# Designing an antibody Fv against a DUF2849 protein

The target is a DUF2849 domain-containing protein from a Pseudomonadota bacterium.

Target sequence: MVPEEIPMARMVITGNRLHDGAVVWRDPDGNWSRDIADAAIYLTGGQLAKDLDAGRLEEASGLIIGVYEVEVESRDSHVAPARLRERIRAGGPTILFA

Starting Fv, numbered sequentially along each chain: VH: EVQLVESGGGLVQPGGSLRLSCAASGFTVSLYIMHWVRQAPGKGLEWVAYISIFLELISYADSVKGRFTISADTSKNTAYLQMNSLRAEDTAVYYCARDKHDGVVILRRSLAYWGQGTLVTVSS VL: DIQMTQSPSSLSASVGDRVTITCRASQSVDNRVAWYQQKPGKAPKLLIYSASRLYSGVPSRFSGSRSGTDFTLTISSLQPEDFATYYCQQSDSKPPPTFGQGTKVEIK

Predicted starting complex, target first:
Amino acid sequence: MVPEEIPMARMVITGNRLHDGAVVWRDPDGNWSRDIADAAIYLTGGQLAKDLDAGRLEEASGLIIGVYEVEVESRDSHVAPARLRERIRAGGPTILFA
Amino acid sequence: EVQLVESGGGLVQPGGSLRLSCAASGFTVSLYIMHWVRQAPGKGLEWVAYISIFLELISYADSVKGRFTISADTSKNTAYLQMNSLRAEDTAVYYCARDKHDGVVILRRSLAYWGQGTLVTVSS
Amino acid sequence: DIQMTQSPSSLSASVGDRVTITCRASQSVDNRVAWYQQKPGKAPKLLIYSASRLYSGVPSRFSGSRSGTDFTLTISSLQPEDFATYYCQQSDSKPPPTFGQGTKVEIK
Repeated sequence: MVPEEIPMARMVITGNRLHDGAVVWRDPDGNWSRDIADAAIYLTGGQLAKDLDAGRLEEASGLIIGVYEVEVESRDSHVAPARLRERIRAGGPTILFA
Repeated sequence: EVQLVESGGGLVQPGGSLRLSCAASGFTVSLYIMHWVRQAPGKGLEWVAYISIFLELISYADSVKGRFTISADTSKNTAYLQMNSLRAEDTAVYYCARDKHDGVVILRRSLAYWGQGTLVTVSS
Repeated sequence: DIQMTQSPSSLSASVGDRVTITCRASQSVDNRVAWYQQKPGKAPKLLIYSASRLYSGVPSRFSGSRSGTDFTLTISSLQPEDFATYYCQQSDSKPPPTFGQGTKVEIK
């Protein structure tokens, strides 16, 4: 038996705001924040799947796009994406001042 | 349904040791962030330490680093605070606490669930 | 460490009064402030999180607000059960979380 309390990979839910393309993270209340420190870190696959479904329904409204899960790890009392491409994405685009 | 019960407080001489326990029910300790917060008599609240087995995080207040050790035992669903080299200023009621959200954890620490506390008195 | 400077340290008020308690963070903490109520011999109770969000089961006479690094807890019409000590707490992602020194609200 695999109870829902068994730890899974540490996962958060991300997407982009349609308006400005900003990388955003889903918090425990179902709001979207630009700060990954606000992200809900899921304890069970069941809760993750439920909230992914909710986030994908919000894609249909056109406010948030590209909703998916990202693995995170702890770094010096911070949470950051485990994979490099997601860490670069979380840092956001660099705006060069010309 | 979430309950936290602290125990292990008592009177101890300076330089002595005590181990506090926080027995949890209604949730799995190894999945959540568990905190210790203390309050000296007539004084305010001071955060002491937290542990998350799931996030592989442990942190201590500077005032207790090197003297206190936080741990948890998943088989007993209990968090612990081992307090060594105790000083008079460690005299306080010690609370354990947990964040408000079920089914998730977050690094922001708004503590909704508290035990009733256990008194530690450090006096000769 | 982020210091939370809470004021006043105590106040006297009557039932029905509007009560305001202020907390200032020594640096930016965004909206990462919680407010707690504590009665003698009891553990703290969470009132407000994320500066302005009301915790489940807390009466609507409690509210929180933010202006920069200044945070305010307001009780719109003080009730007999509201005489207690109140604490703010910054809950930034980096340790340590820190508390204000508290505000004791006493009957006038």

All structures and binding changes here are a model's predictions, not experimental observations.

## Step 1: Heavy positions 54, 103, 104 and 108

Combining F to W at position H:54, G to V at H:103, V to Y at H:104 and R to Y at H:108 is predicted to be highly unfavorable for binding. (H: and L: mark the binder's heavy and light chains; unprefixed residues are the target's.)

In the starting design, our first incumbent, H:F54 rests against P7, R10 and L43, H:G103 makes a backbone hydrogen bond with L43, H:V104 contacts P28, A40 and Y42, and H:R108 forms salt bridges with D35 and D38. The variant cannot be placed reliably. Added bulk and lost charge are plausible causes, but no mutation is isolated.

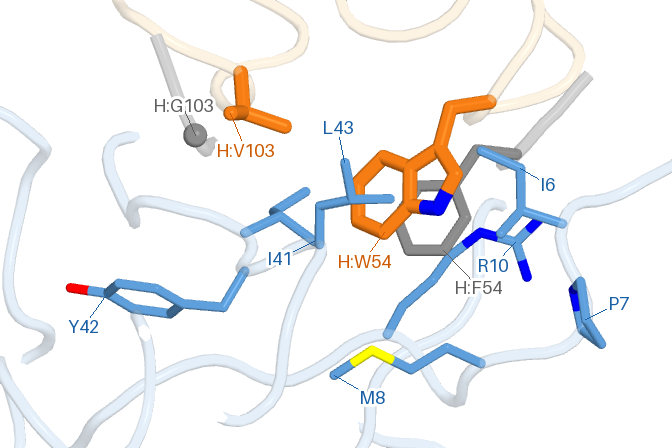
H:F54W and H:G103V near P7, R10 and L43, with old side chains gray, new ones orange and target residues blue. Each close-up shows one of several predicted models, with close polar atoms joined by dashes; a bond that most other predictions lack is treated as absent in the text.

## Step 2: Light position 53

R to S at position L:53 seems to leave predicted affinity intact. Serine gives up this CDR-L2 arginine's salt bridges to D27 and D29, while H:R108 gains contact with A37. The bridges appear dispensable, perhaps because pairing charges barely repays the cost of stripping away their water. The incumbent stays.

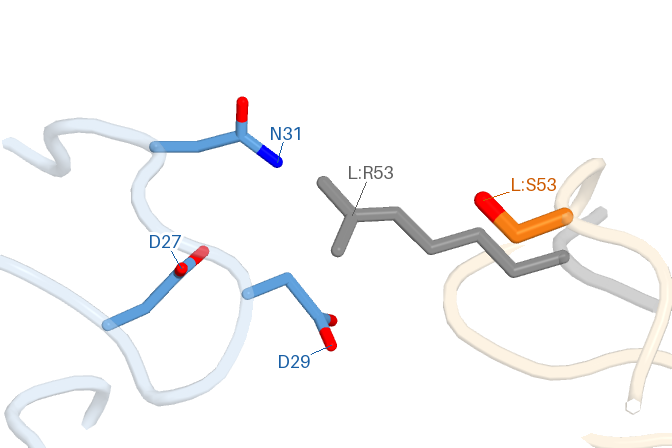
L:R53S with D27, D29 and N31.

## Step 3: Heavy positions 54, 104, 107 and 108

From what the model says, combining F to L at H:54, V to F at H:104, L to W at H:107 and R to H at H:108 likely diminishes binding severely. Again there is no trustworthy pose. Three positions repeat from step 1, and H:L107 normally lies against H78 and V79. Both variants put a ring at H:104 and remove H:R108, making these changes suspects, though unproven ones.

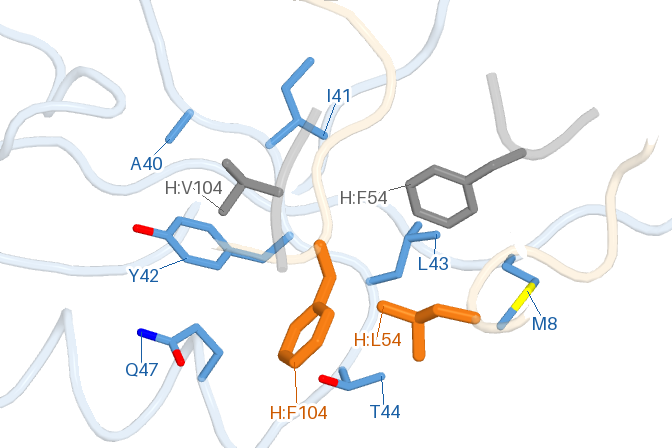
H:V104F and H:F54L near A40, Y42 and L43.

## Step 4: Light position 49

Once Y to R at position L:49 is in the sequence, predicted affinity is lower. This framework tyrosine hydrogen-bonds to D29. Arginine makes a salt bridge instead, but H:V105 loses its packing against I41. Matching a charge evidently does not guarantee a gain, and we keep tyrosine.

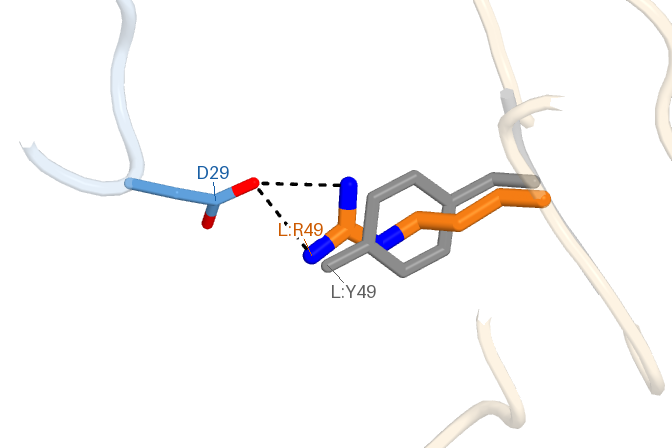
L:Y49R beside D29.

## Step 5: Heavy positions 55 and 56, light positions 32 and 49

Next come L to Y at H:55, E to Y at H:56, R to G at L:32 and Y to T at L:49: probably far looser than the incumbent, by prediction. Beforehand, H:L55 packs against R10 and I41, H:E56 grazes R10, L:R32 pairs with D35 and L:Y49 bonds to D29. The model finds no dependable arrangement afterward. Crowding CDR-H2 while removing polar contacts could explain this.

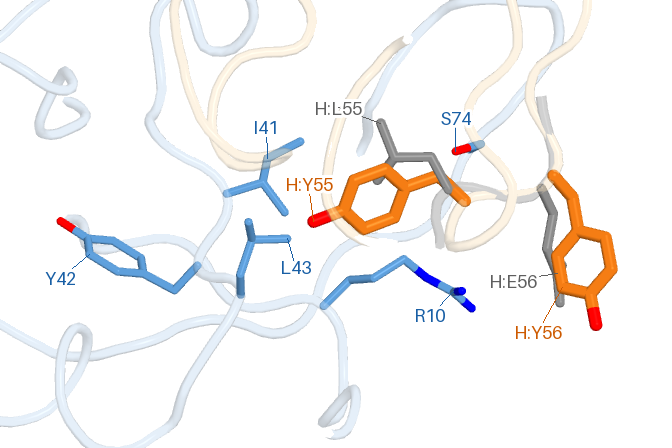
H:L55Y and H:E56Y laid onto the earlier design's pose, near R10, I41 and S74.

## Step 6: Light position 95

With P to E at position L:95, computed affinity is seemingly about the same as the incumbent's. The CDR-L3 proline touches S77, whereas glutamate finds no lasting partner. That contact probably contributes little. Proline stays.

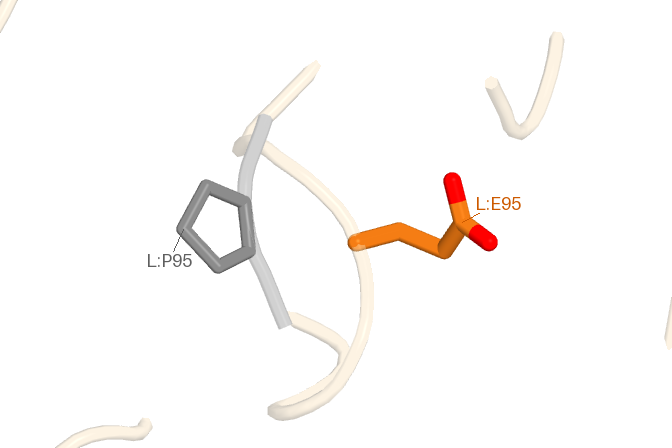
L:P95E, with the old binder laid onto the new pose and no target residue near enough to draw.

## Step 7: Heavy positions 105 and 106, light positions 93 and 95

Combining V to I at H:105, I to L at H:106, S to T at L:93 and P to R at L:95 is unfavorable for predicted binding. H:I105 keeps the backbone bond to I41 and contact with L43, but stops packing against I41. H:L106 still touches P28, and L:T93 settles against A37. L:R95 loses S77, and H:L107 loses H78. Even conservative swaps may disturb the fit of CDR-H3, although the group hides which mutation matters.

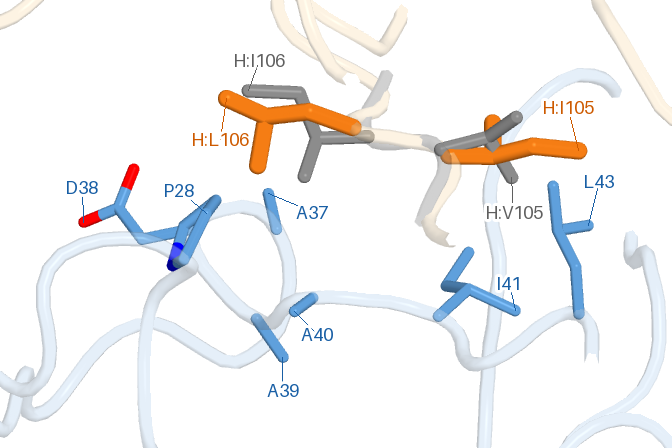
H:V105I and H:I106L with P28, I41 and L43.

## Step 8: Heavy position 32

Y to I at position H:32 seems to diminish affinity in the model. The CDR-H1 tyrosine reaches L43; the shorter isoleucine does not. H:V105 also loses packing on I41 and H:L107 on H78, and a new H:K100 salt bridge to D29 fails to compensate. Tyrosine may help seat the neighboring loops, and it stays.

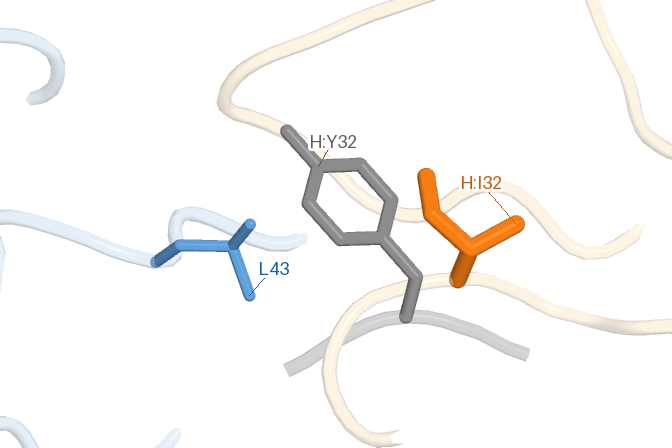
H:Y32I near L43.

## Step 9: Light position 49

According to the model, Y to H at position L:49 likely has no real effect on binding. Histidine only brushes D29, so the tyrosine's hydrogen bond looks optional. Together with step 4, this suggests that a ring suits the site better than a long, charged side chain. The incumbent is unchanged.

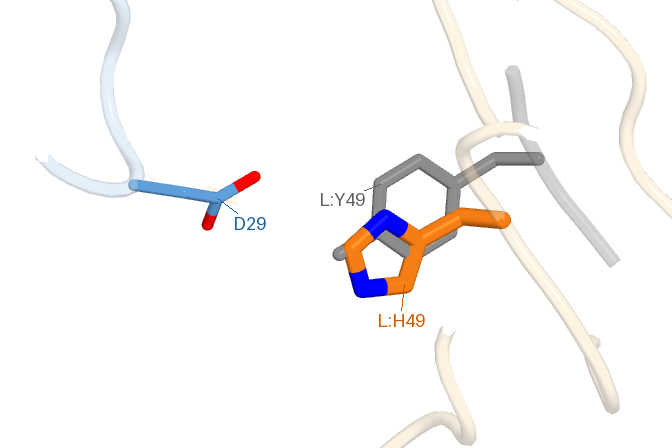
L:Y49H beside D29.

## Step 10: Heavy positions 53, 103 and 106, light position 30

Once I to L at H:53, G to Q at H:103, I to T at H:106 and D to G at L:30 are in the sequence, predicted affinity is higher. This variant becomes the incumbent.

H:T106 keeps the P28 contact and adds hydrogen bonds to the backbone of A37, D38 and A39, which isoleucine's side chain cannot make. H:Q103 retains the backbone bond to L43 and reaches Q47. L:G30 removes a negative charge near D35, presumably easing repulsion. H:53 has no stable contact either way.

H:K100 also gains a salt bridge to D29, while packing on I41 (H:V105), H78 (H:L107) and S77 (L:P95) is lost. The gain belongs to the group as a whole.

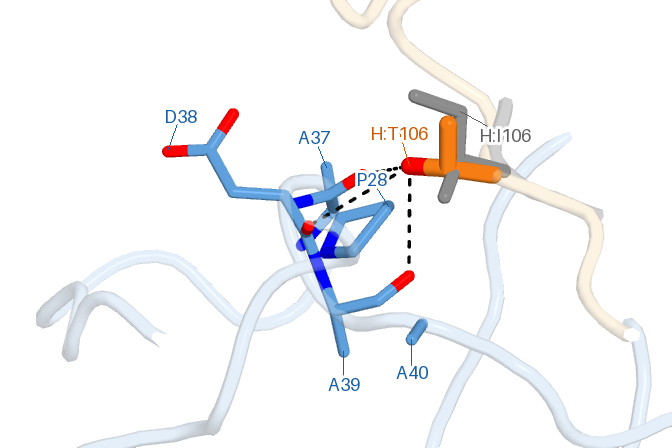
H:I106T with P28, A37, D38 and A39.

## Step 11: Heavy positions 31, 32 and 105, light position 32

Consider L to Y at H:31, Y to D at H:32, V to Y at H:105 and R to T at L:32: probably looser than the incumbent, the model predicts. Both new tyrosines preserve contact with L43, but H:D32 loses it. L:T32 gives up salt bridges to D35 and D38, and H:T106 loses its bonds to D38 and A39. Weaker hydrophobic and polar contacts may both contribute.

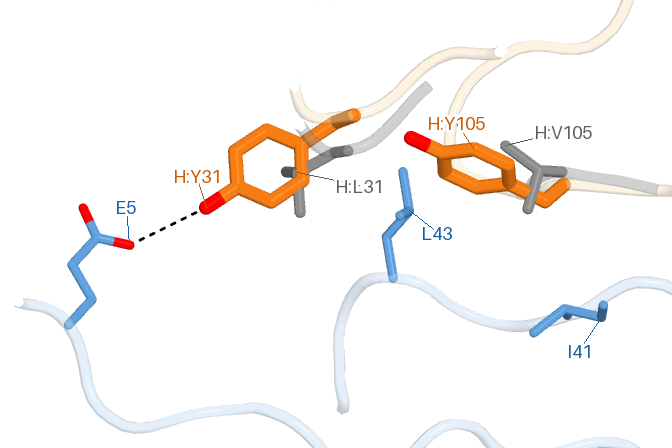
H:V105Y and H:L31Y with E5, I41 and L43.

## Step 12: Heavy positions 32, 55, 105 and 106

With Y to W at H:32, L to D at H:55, V to I at H:105 and T to V at H:106, computed affinity is seemingly far below the incumbent's. H:D55 trades packing on R10 and I41 for a salt bridge to R10, and H:I105 gains packing on I41. However, H:W32 misses L43, and H:Q103 loses its backbone bond there. Valine at H:106 resembles threonine in shape but lacks the hydroxyl, and the bonds to A37, D38 and A39 vanish. These losses plausibly outweigh the additions.

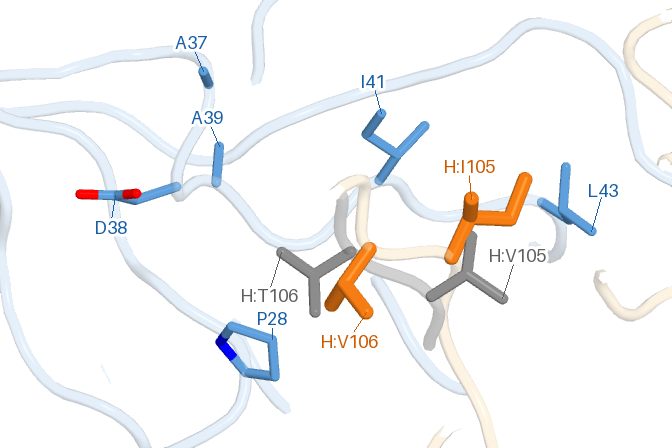
H:V105I and H:T106V with A37, D38, A39, I41 and L43.

## Step 13: Light position 94

K to R at position L:94 is predicted to be neutral for binding. Lysine barely reaches H78, while arginine packs against it and forms a hydrogen bond. Meanwhile H:T106 loses its bonds to A37 and D38, so the effects may cancel. Lysine stays.

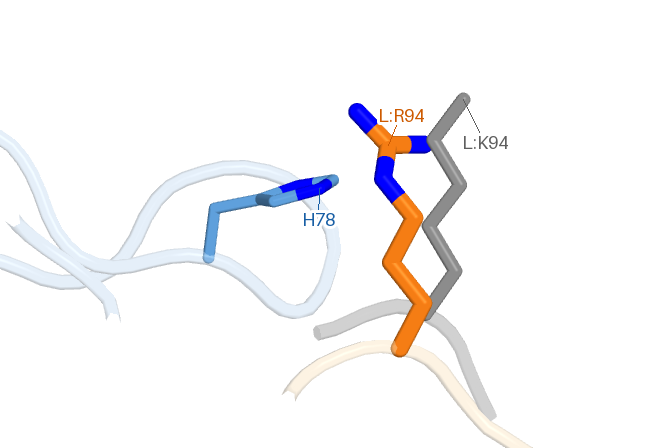
L:K94R beside H78.

## Step 14: Heavy position 109

R to H at position H:109 seems to enhance predicted affinity, giving a new incumbent. Neither side chain holds a steady contact with the target, so the effect is probably indirect, through the shape of CDR-H3. H:L107 gains a backbone hydrogen bond with A37, and H:R108 gains packing and a salt bridge with D27. H:K100 releases D29.

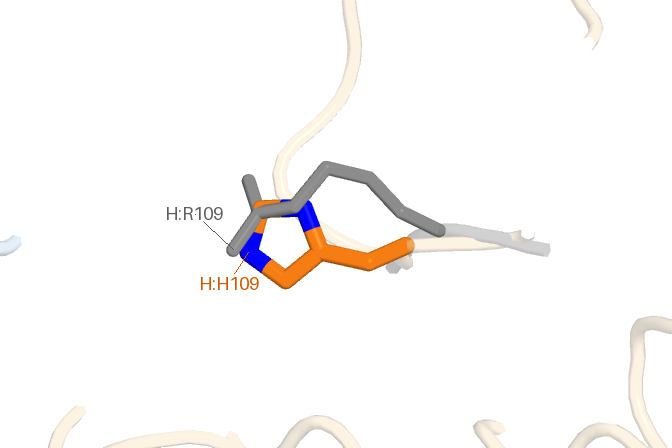
H:R109H, with no target residue near enough to draw.

## Step 15: Light position 94

From what the model says, K to R at position L:94 likely leaves the new incumbent's binding unchanged. Lysine skims S77 and H78; arginine now skims D76 and S77, without the hydrogen bond of step 13. H:L107 loses its contacts with A37, at no evident cost. Lysine stays again.

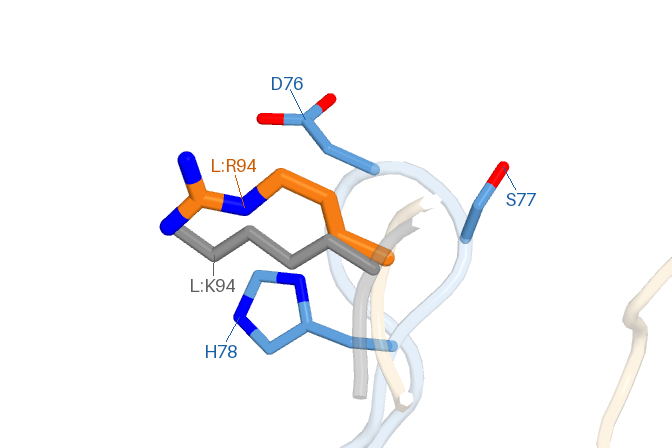
L:K94R with D76, S77 and H78.

## Step 16: Heavy position 105

Once V to F at position H:105 is in the sequence, predicted affinity is much lower. Phenylalanine keeps the backbone bond to I41 and packs against both I41 and L43. Yet H:L31 loses L43, and the backbone bonds from H:Q103 to L43 and H:L107 to A37 break. The ring probably pushes its neighbors out of place, so we keep valine.

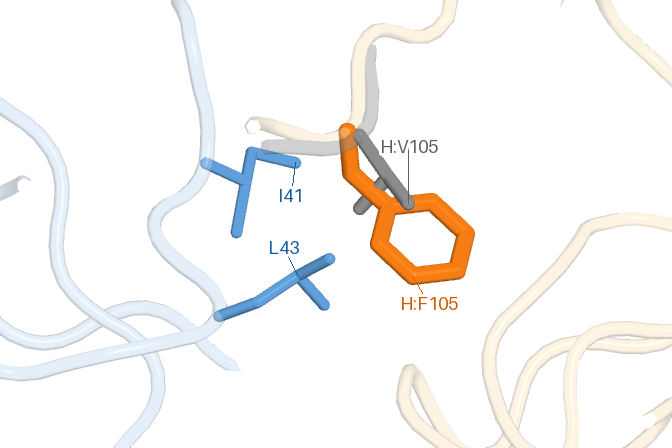
H:V105F with I41 and L43.

## Step 17: Heavy position 56

Take E to D at position H:56: by prediction, probably indistinguishable from the incumbent. Both acids only graze R10 and S74, so shortening the side chain changes little. Glutamate stays.

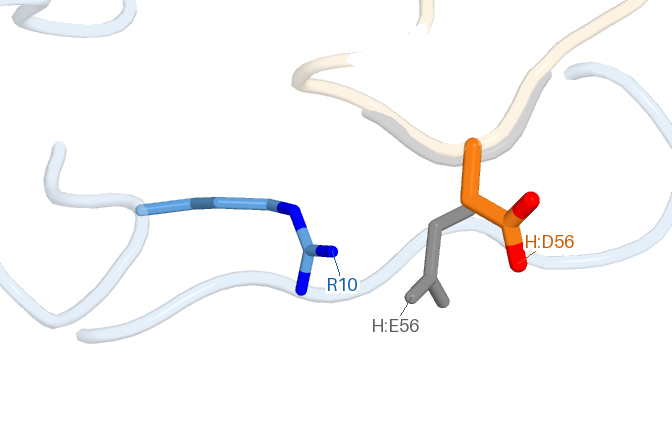
H:E56D near R10.

## The resulting design

The best design is the incumbent from step 14, carrying H:I53L, H:G103Q, H:I106T, H:R109H and L:D30G. It is predicted to bind far better than the start, with a confidently modelled interface.

Final sequence: VH: EVQLVESGGGLVQPGGSLRLSCAASGFTVSLYIMHWVRQAPGKGLEWVAYISLFLELISYADSVKGRFTISADTSKNTAYLQMNSLRAEDTAVYYCARDKHDQVVTLRHSLAYWGQGTLVTVSS VL: DIQMTQSPSSLSASVGDRVTITCRASQSVGNRVAWYQQKPGKAPKLLIYSASRLYSGVPSRFSGSRSGTDFTLTISSLQPEDFATYYCQQSDSKPPPTFGQGTKVEIK

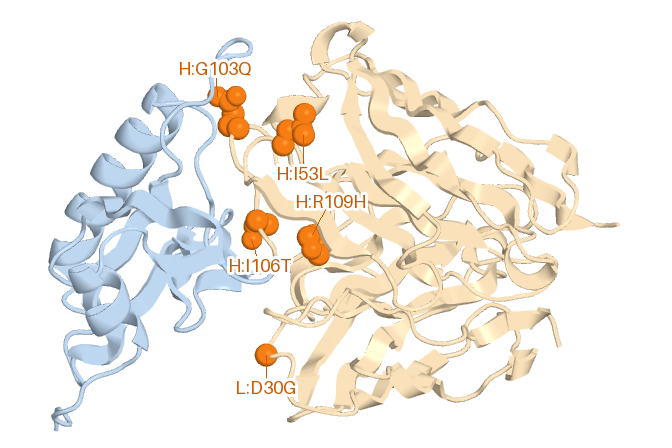
The final complex, with the target pale blue, the binder pale orange and side chains that differ from the start as orange spheres.

## What this target wants

The predictions favor a CDR-H3 that hydrogen-bonds to the target's backbone, with H:Q103 meeting L43, H:V105 meeting I41, and H:T106 and H:L107 meeting the stretch from A37 to A39. Compact valines suit H:104 and H:105, and a small hydroxyl-bearing residue appears to suit H:106. Histidine is preferred to arginine at H:109.

Around this loop, the favored design covers L43, I41 and P7 with the hydrophobic side chains of H:L31, H:Y32, H:F54 and H:L55. H:R108 and L:R32 face the acidic patch of D27, D29, D35 and D38, with no acid at L:30. Several of these preferences rest only on grouped mutations. L:53, L:94, L:95 and H:56 tolerate the single changes tried.

The predictions argue against enlarging H:105, replacing H:Y32 or putting arginine at L:49. An added contact is worth little if it unseats the rest of the interface.